# A helical minibinder against a YadA-like protein

The binder covers a sheet of β-strands on a YadA-like family protein from Nitrobacteraceae. This surface is made largely of hydrophobic and small residues, with a few polar side chains among them. The binder is a 71-residue miniprotein that meets it with two helices.

Target sequence: VSVGSAGNERRVTNVAAGISPTDAVNVDQLSGITSGFQSQISGLQDQVWSNQREARAGTALALATSGLSYDHRPGKASVAAAFGNYKGMSGLAVGLGYAMNERVRVNAAFSGVSEVDYYGVVAGASLTLN

Starting binder: SEELELRLLEIILEINREEADFAEEQGKEFFSKGGSDKIEKLIEIAEKGIKLLEKMKPKAKEIDKILDKIQ

This is the structural model for those sequences.
């Protein structure tokens, strides 16, 4: 069944909202669905942006932490600081190291990104085996 | 032996837990918006850190004893 012809198309008016699988959908239904999708897409875009920012901040924190080094001489404690940057996020790490004896060294550090209340912590130990 | 290796791992994990708790507490304070300037905060971190490390000295001695037995 055809309602019109090419270049001579006809409108079907007074169509109620479709309910059953074989019903037609009217323009109000389509507009409502489209608006709902646009809202969902906008929400997902915000979440992607937020996740990207968090990932970059976390990487910058880790880079900053990786730059820390400490005094290895037995009985010495040291404080260290390092800076890391990743895709516009700047991390600052501060750590404390201690060579407890000739075989045991321990350290602990924290890092943060200046623009946010994100920070990370790390703790480590190393043992001399020979 | 497996007993000595497990004890060694247990001691290391205990040390790392205490260090992680210390770092978390000090990090929260260091990045807080109030309080002392950053240099003063670093000095306080070092002082508190030394006290933590003195508390850990018995664990370092135990590690040494375990390492001697493994060798």
């Amino acid at each position: 069944v055809s309602v019109g012809s090419a270049g001579n198309e006809r409108r079907v008016t007074n169509v109620a909202a479709g309910i059953s699988p074989t019903d037609a959908v009217n323009v109000d239904q389509l507009s409502g669905i489209t608006s709902g999708f646009q809202s969902q897409i906008s929400g997902l875009q915000d979440q992607v942006w937020s996740n990207q920012r968090e990932a970059r901040a976390g990487t910058a924190l880790a880079l900053a932490t990786s730059g820390l080094s400490y005094d290895h001489r037995p009985g010495k404690a040291s404080v260290a600081a390092a800076f890391g940057n990743y895709k516009g996020m700047s991390g600052l790490a501060v750590g404390l190291g201690y060579a407890m004896n000739e075989r045991v060294r321990v350290n602990a550090a924290f890092s943060g990104v200046s623009e946010v209340d994100y920070y990370g912590v790390v703790a480590g130990a190393s043992l001399t085996l020979n | 032996s497996e007993e000595l290796e497990l004890r060694l791992l247990e001691i290391i994990l205990e040390i790392n837990r205490e260090e992680a708790d210390f770092a978390e507490e000090q990090g929260k304070e260091f990045f807080s918006k109030g309080g002392s300037d950053k240099i003063e905060k670093l000095i306080e971190i070092a002082e508190k850190g030394i006290k933590l490390l003195e508390k850990m000295k018995p664990k370092a001695k135990e590690i040494d004893k375990i390492l001697d037995k493994i060798q």

All structures and effects on binding described here are computed, not measured. Each mutant is compared with the parent, meaning the best design up to that point. Mutations are always in the binder, and residues numbered above 71 belong to the target.

## 1. F31K

F31, on the binder's first helix, rests against target residues F110, S111, G112 and Y119. Changing it to lysine is expected to reduce affinity. The mutant has no reliably modelled pose, probably because a flexible, charged chain cannot replace a flat ring on this aromatic patch.

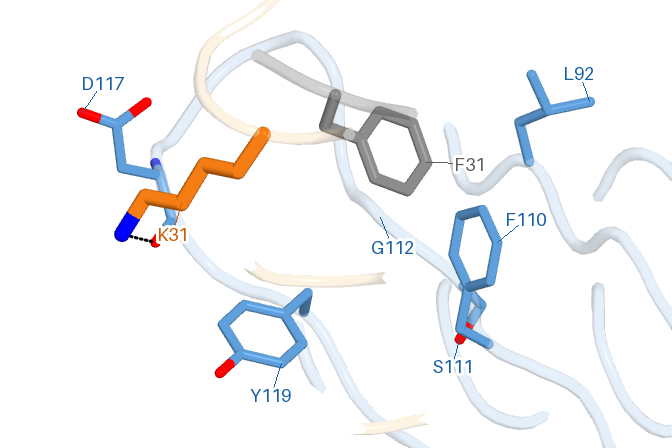
F31K near target F110, G112 and Y119, with the old side chain gray, the new one orange and target residues blue. Only one of the repeated predictions is pictured each time, with dashes for its possible hydrogen bonds; the text follows the consensus of the predictions, so the two can differ.

## 2. N16Q, F22L, M56V

In helix 1, N16 lies against target A123 and G124, and F22 grazes L96; M56 in helix 2 just reaches M100. The predicted effect of the three mutations is negative. The placement of the binder becomes uncertain, and no single change can be blamed.

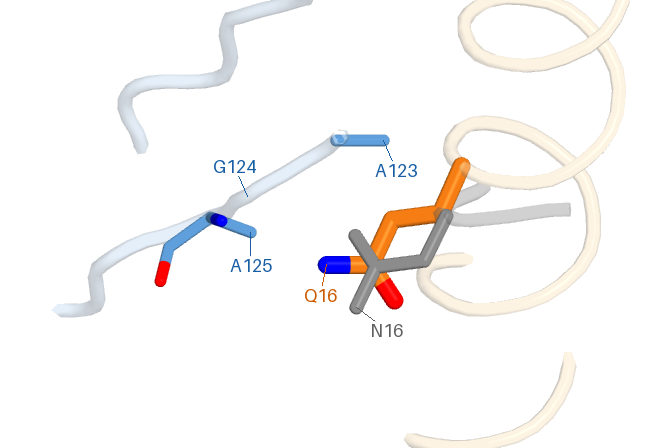
N16Q beside target A123, G124 and A125.

## 3. L42I

L42 sits in helix 2, against target V94. Isoleucine here is expected to enhance affinity, and the mutant becomes the parent. I42 only brushes V79, while binder M56 settles onto M100. The branched side chain may seat the helix differently, though its own contacts do not explain the gain.

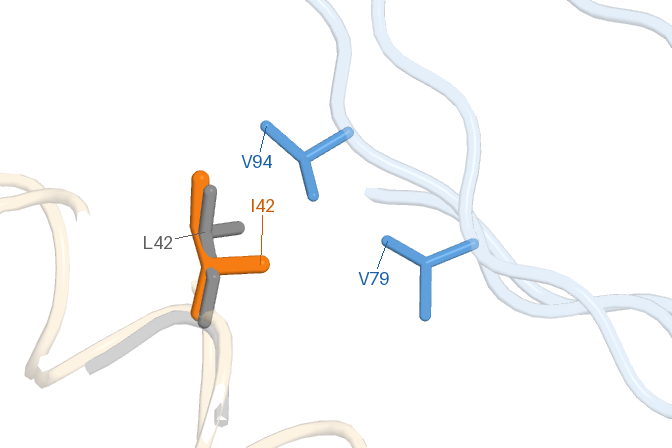
L42I with target V79 and V94.

## 4. E19V, Q26E, D64Y

E19 touches target V106 and A108 and hydrogen-bonds to the N107 backbone. Q26 leans on F110, and D64 forms a salt bridge and a backbone hydrogen bond with R103. The predicted effect is strongly negative, with no dependable pose. Losing these polar bonds or placing a charge beside F110 could each contribute.

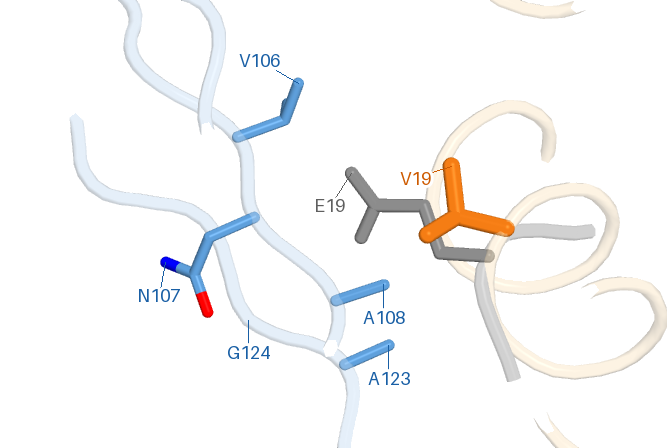
E19V near target V106, N107 and A108.

## 5. F30E, I50M

F30 contacts target L92, V94 and F110, whereas I50 in helix 2 hardly reaches L96. This pair is expected to reduce affinity sharply, and the complex cannot be modelled with confidence. A carboxylate among three hydrophobic side chains is the likelier cause, although it is not tested alone.

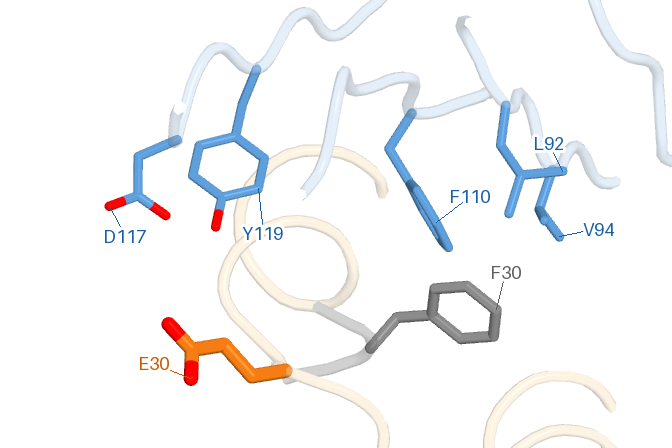
F30E, overlaid on the parent's pose, near target L92, V94 and F110.

## 6. N16V, E24A, G27Q

All three sites are in helix 1: N16 lies on target A123 and G124, E24 skims V121, and G27 scarcely meets F110. Together the mutations have a positive predicted effect, and all are carried forward.

V16 and A24 keep their predecessors' contacts, and Q27 now packs against F110 and Y119. Binder E19 loses its hydrogen bond to N107, and A23 its contact with A109. A nonpolar residue at 16 and fuller packing at 27 plausibly help, but their shares cannot be separated.

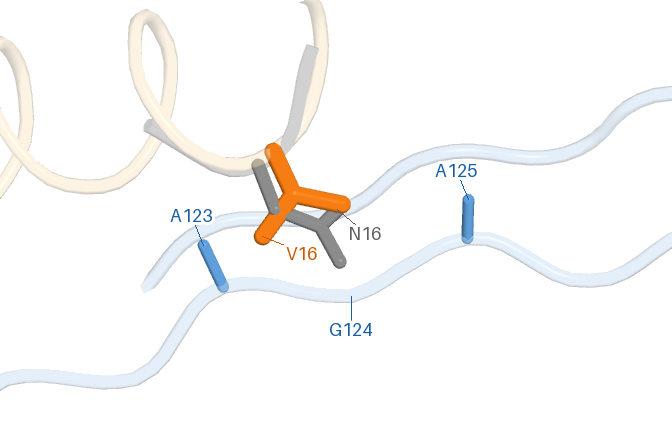
N16V over target A123, G124 and A125.

## 7. E19L, L67E

E19 rests on target V106 and A108, and L67, near the end of helix 2, on R103. The double mutant is expected to enhance affinity and becomes the new parent.

L19 packs against V106 and N107, while E67 stays on R103 and adds a hydrogen bond to N101. Binder I12 moves from L127 to V104, I15 and F22 pick up M100 and L96, and A23 and M56 lose V121 and M100. Both mutations seem to match their surroundings, with leucine on the hydrophobic sheet and glutamate by a polar, positively charged turn.

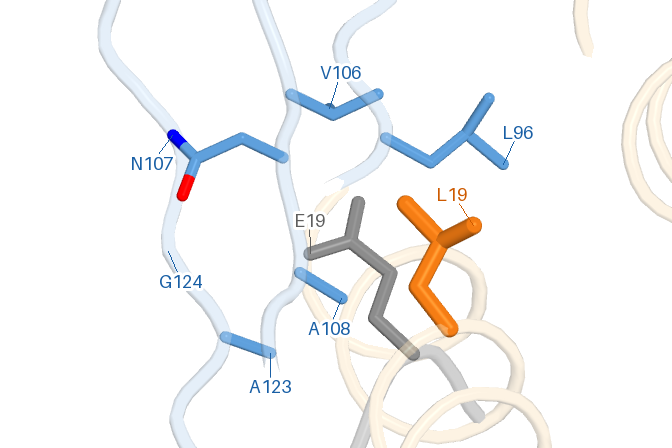
E19L near target V106, N107 and A108.

## 8. D68N

In this parent, D68 near the binder's C-terminus has no lasting contact with the target. The predicted effect of asparagine is neutral, so the parent stays. N68 makes no steady contact either, suggesting that this charge matters little.

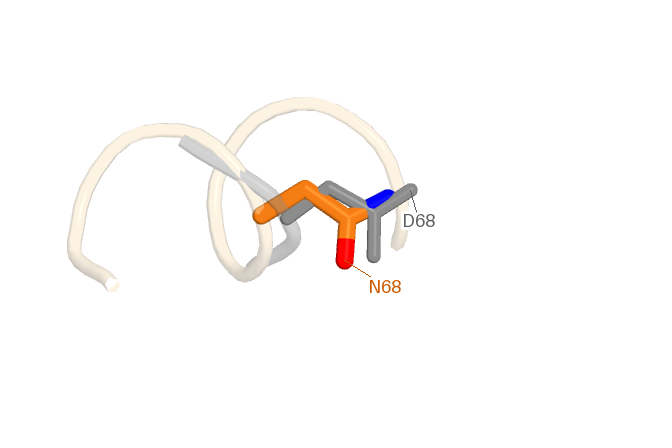
D68N, with no target residue close enough to show.

## 9. A24V, F30Y

A24 lightly touches target V121, and F30 sits against L92, V94 and F110. These mutations are expected to reduce affinity greatly. V24 packs onto V121 and Y30 keeps L92 and F110, but positions 30 and 42 both lose V94. The hydroxyl may suit this hydrophobic cluster poorly, though valine could also be responsible.

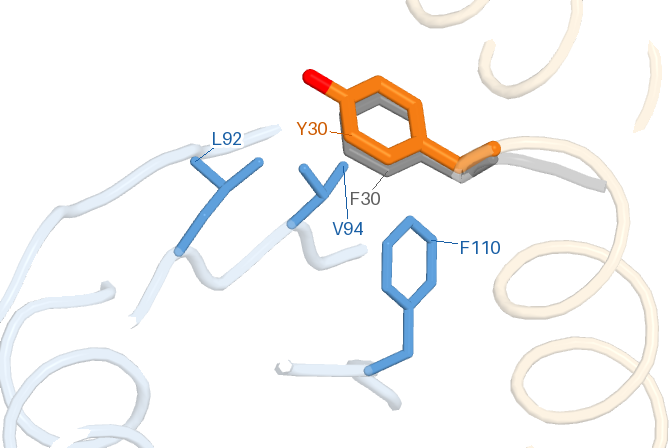
F30Y with target L92, V94 and F110.

## 10. F31H, I45L, A46P

F31 covers target F110, S111, G112, S114 and Y119. In helix 2, I45 touches F110 and A46 touches V79. The predicted effect is negative and large.

H31 contacts only D117 and Y119, hydrogen-bonding to the latter. L45 keeps F110, P46 loses V79, and binder F30 leaves L92. The new bond probably cannot repay the lost ring packing, and proline may also distort the helix.

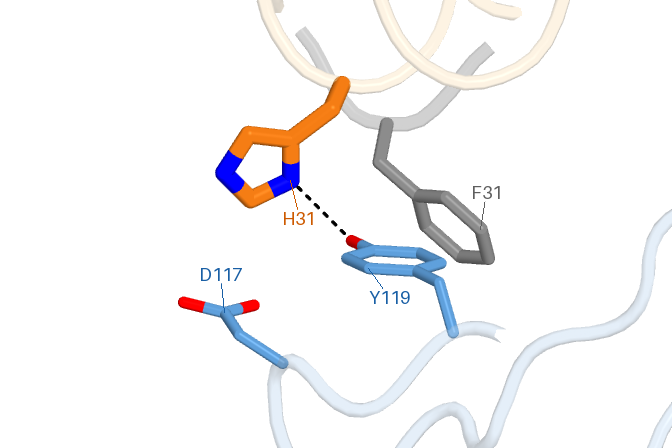
F31H near target D117 and Y119, with the parent overlaid on the mutant's pose.

## 11. F22N

F22 packs against target L96. With asparagine in its place, the predicted effect is negative. N22 holds no steady contact, and binder I42 loses V94. A short polar side chain seems unable to cover the leucine.

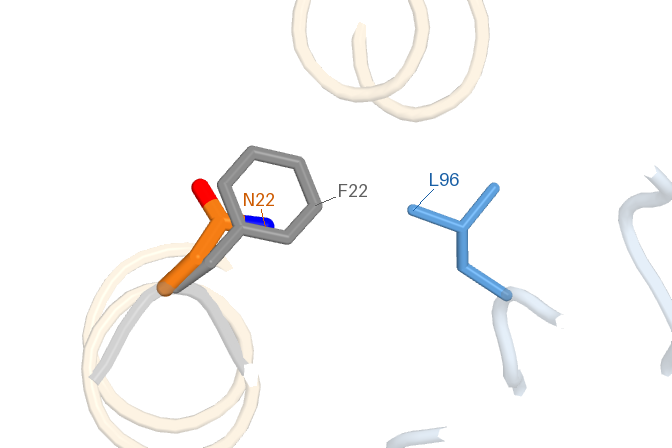
F22N beside target L96.

## 12. Q26I, Q27K, F31H

All three original residues touch target F110. Q27 and F31 also meet Y119, and F31 extends over S111, G112 and S114. The mutant is expected to reduce affinity substantially, and no trustworthy pose emerges. Histidine at 31 again accompanies a large loss, but both times it comes with other changes.

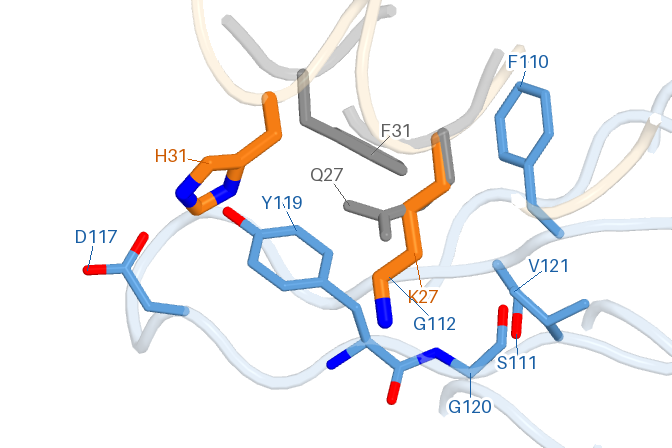
F31H and Q27K, overlaid on the parent's pose, near target F110 and Y119.

## 13. V16A, A23F, I63L

V16 lies along target A123, G124 and A125, A23 against A108 and A109, and I63 in helix 2 against M100. A strongly negative effect is predicted, and the binding pose is unresolved. A phenyl ring may not fit where alanine approaches the sheet, while shrinking V16 could cost packing.

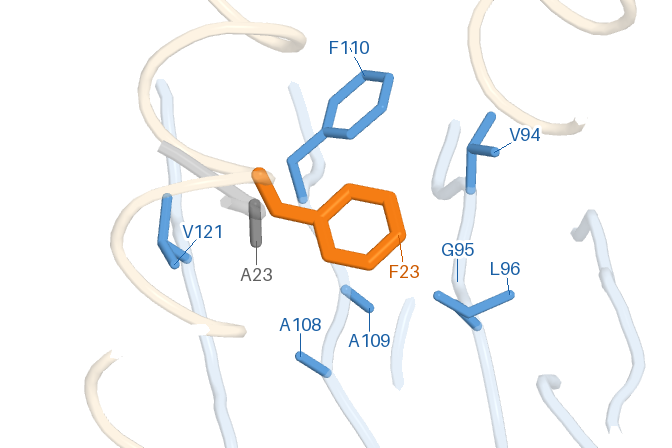
A23F near target A108, A109 and F110.

## 14. A23I, Q27Y

A23 faces target A108 and A109, and Q27 faces F110 and Y119. Enlarging both is expected to reduce affinity by a wide margin. Each keeps its partners and I23 adds F110, while binder F31 loses S114. The contacts alone do not explain the drop; extra bulk may disturb the helix's fit.

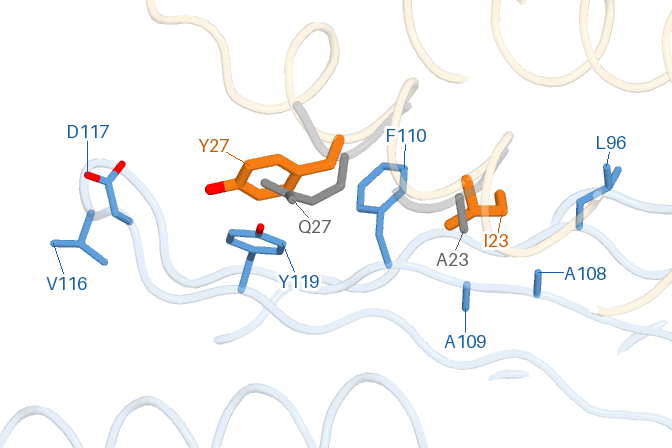
A23I and Q27Y with target A108, A109, F110 and Y119.

## 15. I11L

I11, in helix 1, has no persistent target contact. Leucine is expected to leave affinity about the same and is not kept. It also stays clear of the target, as fits a conservative swap outside the interface.

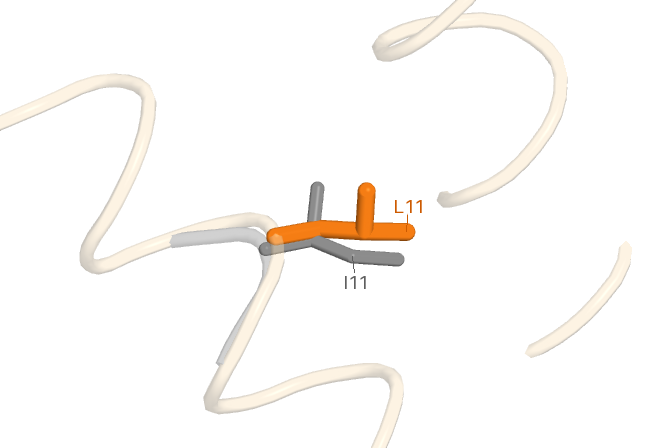
I11L, with no target residue near enough to draw.

## 16. D64E

D64 in helix 2 hydrogen-bonds to target N101. Lengthening it to glutamate has essentially no predicted effect, and the parent stands. E64 only grazes N101, so the bond appears dispensable.

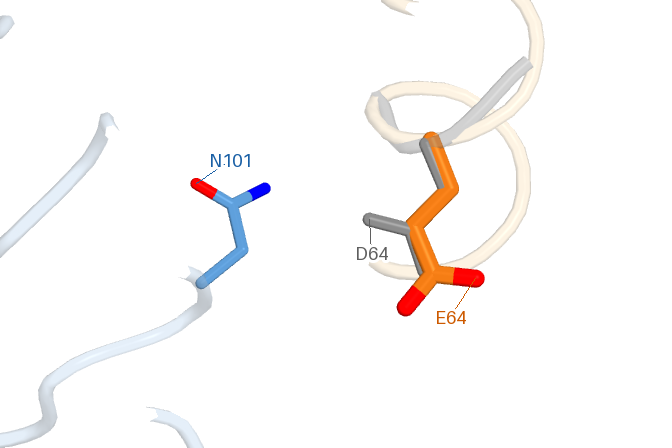
D64E beside target N101.

## 17. A20L, F22Y

A20 makes glancing contact with target A108, V121 and A123, and F22 rests on L96. The predicted effect is neutral, and neither mutation is retained. L20 packs on V121, V122 and A123, and Y22 keeps L96, while binder L19 trades N107 for A108 and I42 loses V94. Both changes may be tolerated, or their effects may cancel.

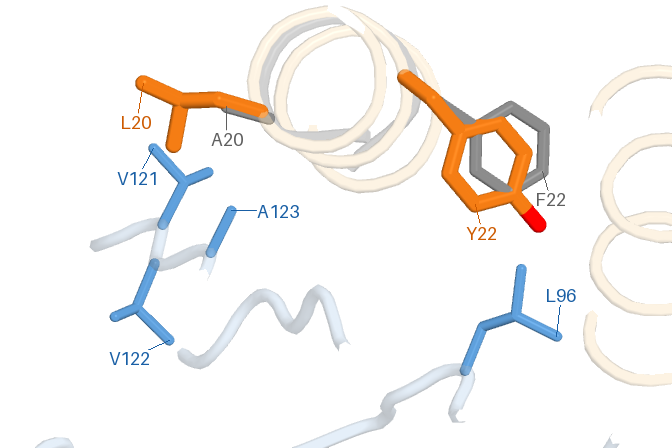
A20L and F22Y with target L96, V121, V122 and A123.

## 18. V16E, A23T

V16 covers target A123, G124 and A125, and A23 sits on A108 and A109. The pair is expected to reduce affinity severely. T23 keeps both contacts, E16 trades A123 for V106, and new hydrogen bonds join E16 and Q27 to the backbones of A125 and G120. These probably fail to offset the cost of burying polar groups on a nonpolar sheet.

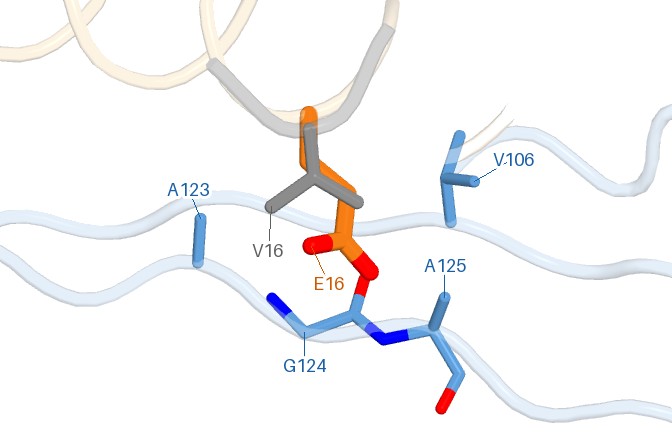
V16E near target V106, A123, G124 and A125.

## 19. L8A

L8, early in helix 1, packs against target L127. Trimming it to alanine has a negative predicted effect. A8 no longer holds that contact, which suggests that this end of the interface contributes to binding.

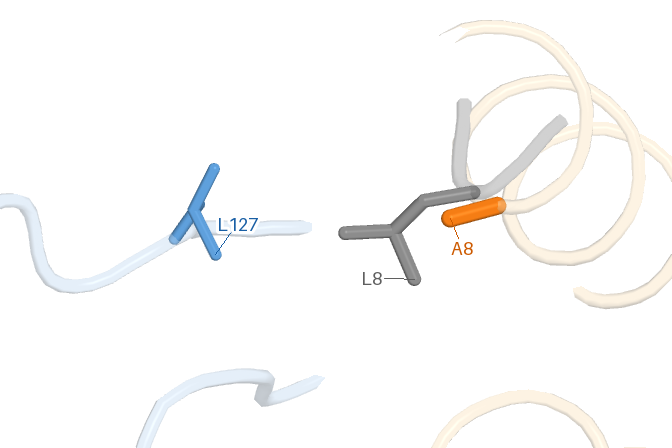
L8A beside target L127.

## The final design

The best design is mutant 7, which carries N16V, E19L, E24A, G27Q, L42I and L67E. Its interface is modelled with confidence, and its predicted binding is far better than that of the starting binder.

Final binder: SEELELRLLEIILEIVRELADFAAEQQKEFFSKGGSDKIEKIIEIAEKGIKLLEKMKPKAKEIDKIEDKIQ

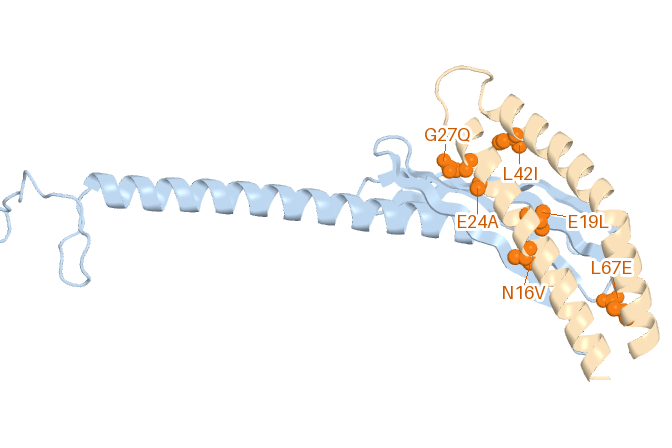
The final complex, with the target pale blue, the binder pale orange and side chains that differ from the start as orange spheres.

## What the target wants

The predictions favor a mostly hydrophobic helix 1 laid across the sheet. Single mutations support phenylalanine at binder position 31, over target F110 and Y119, leucine at 8 on L127, and a sizeable hydrophobic side chain at 22 on L96, where tyrosine also seems acceptable. Combined mutations point, less firmly, to phenylalanine at 30, valine at 16, leucine at 19, glutamine at 27 and a small alanine at 23.

On helix 2, the predictions favor isoleucine at 42 near target V94, with I45, A46, L53 and I63 supplying further packing. Charge fits near target N101 and R103, where E67 sits. Positions 11, 64 and 68 tolerate the conservative swaps tried.

The changes to avoid are charged or polar replacements at 16, 30 and 31, a short polar residue at 22, bulk at 23 and probably proline within helix 2. In these models, extra hydrogen bonds on the sheet do not appear to make up for poor hydrophobic fit.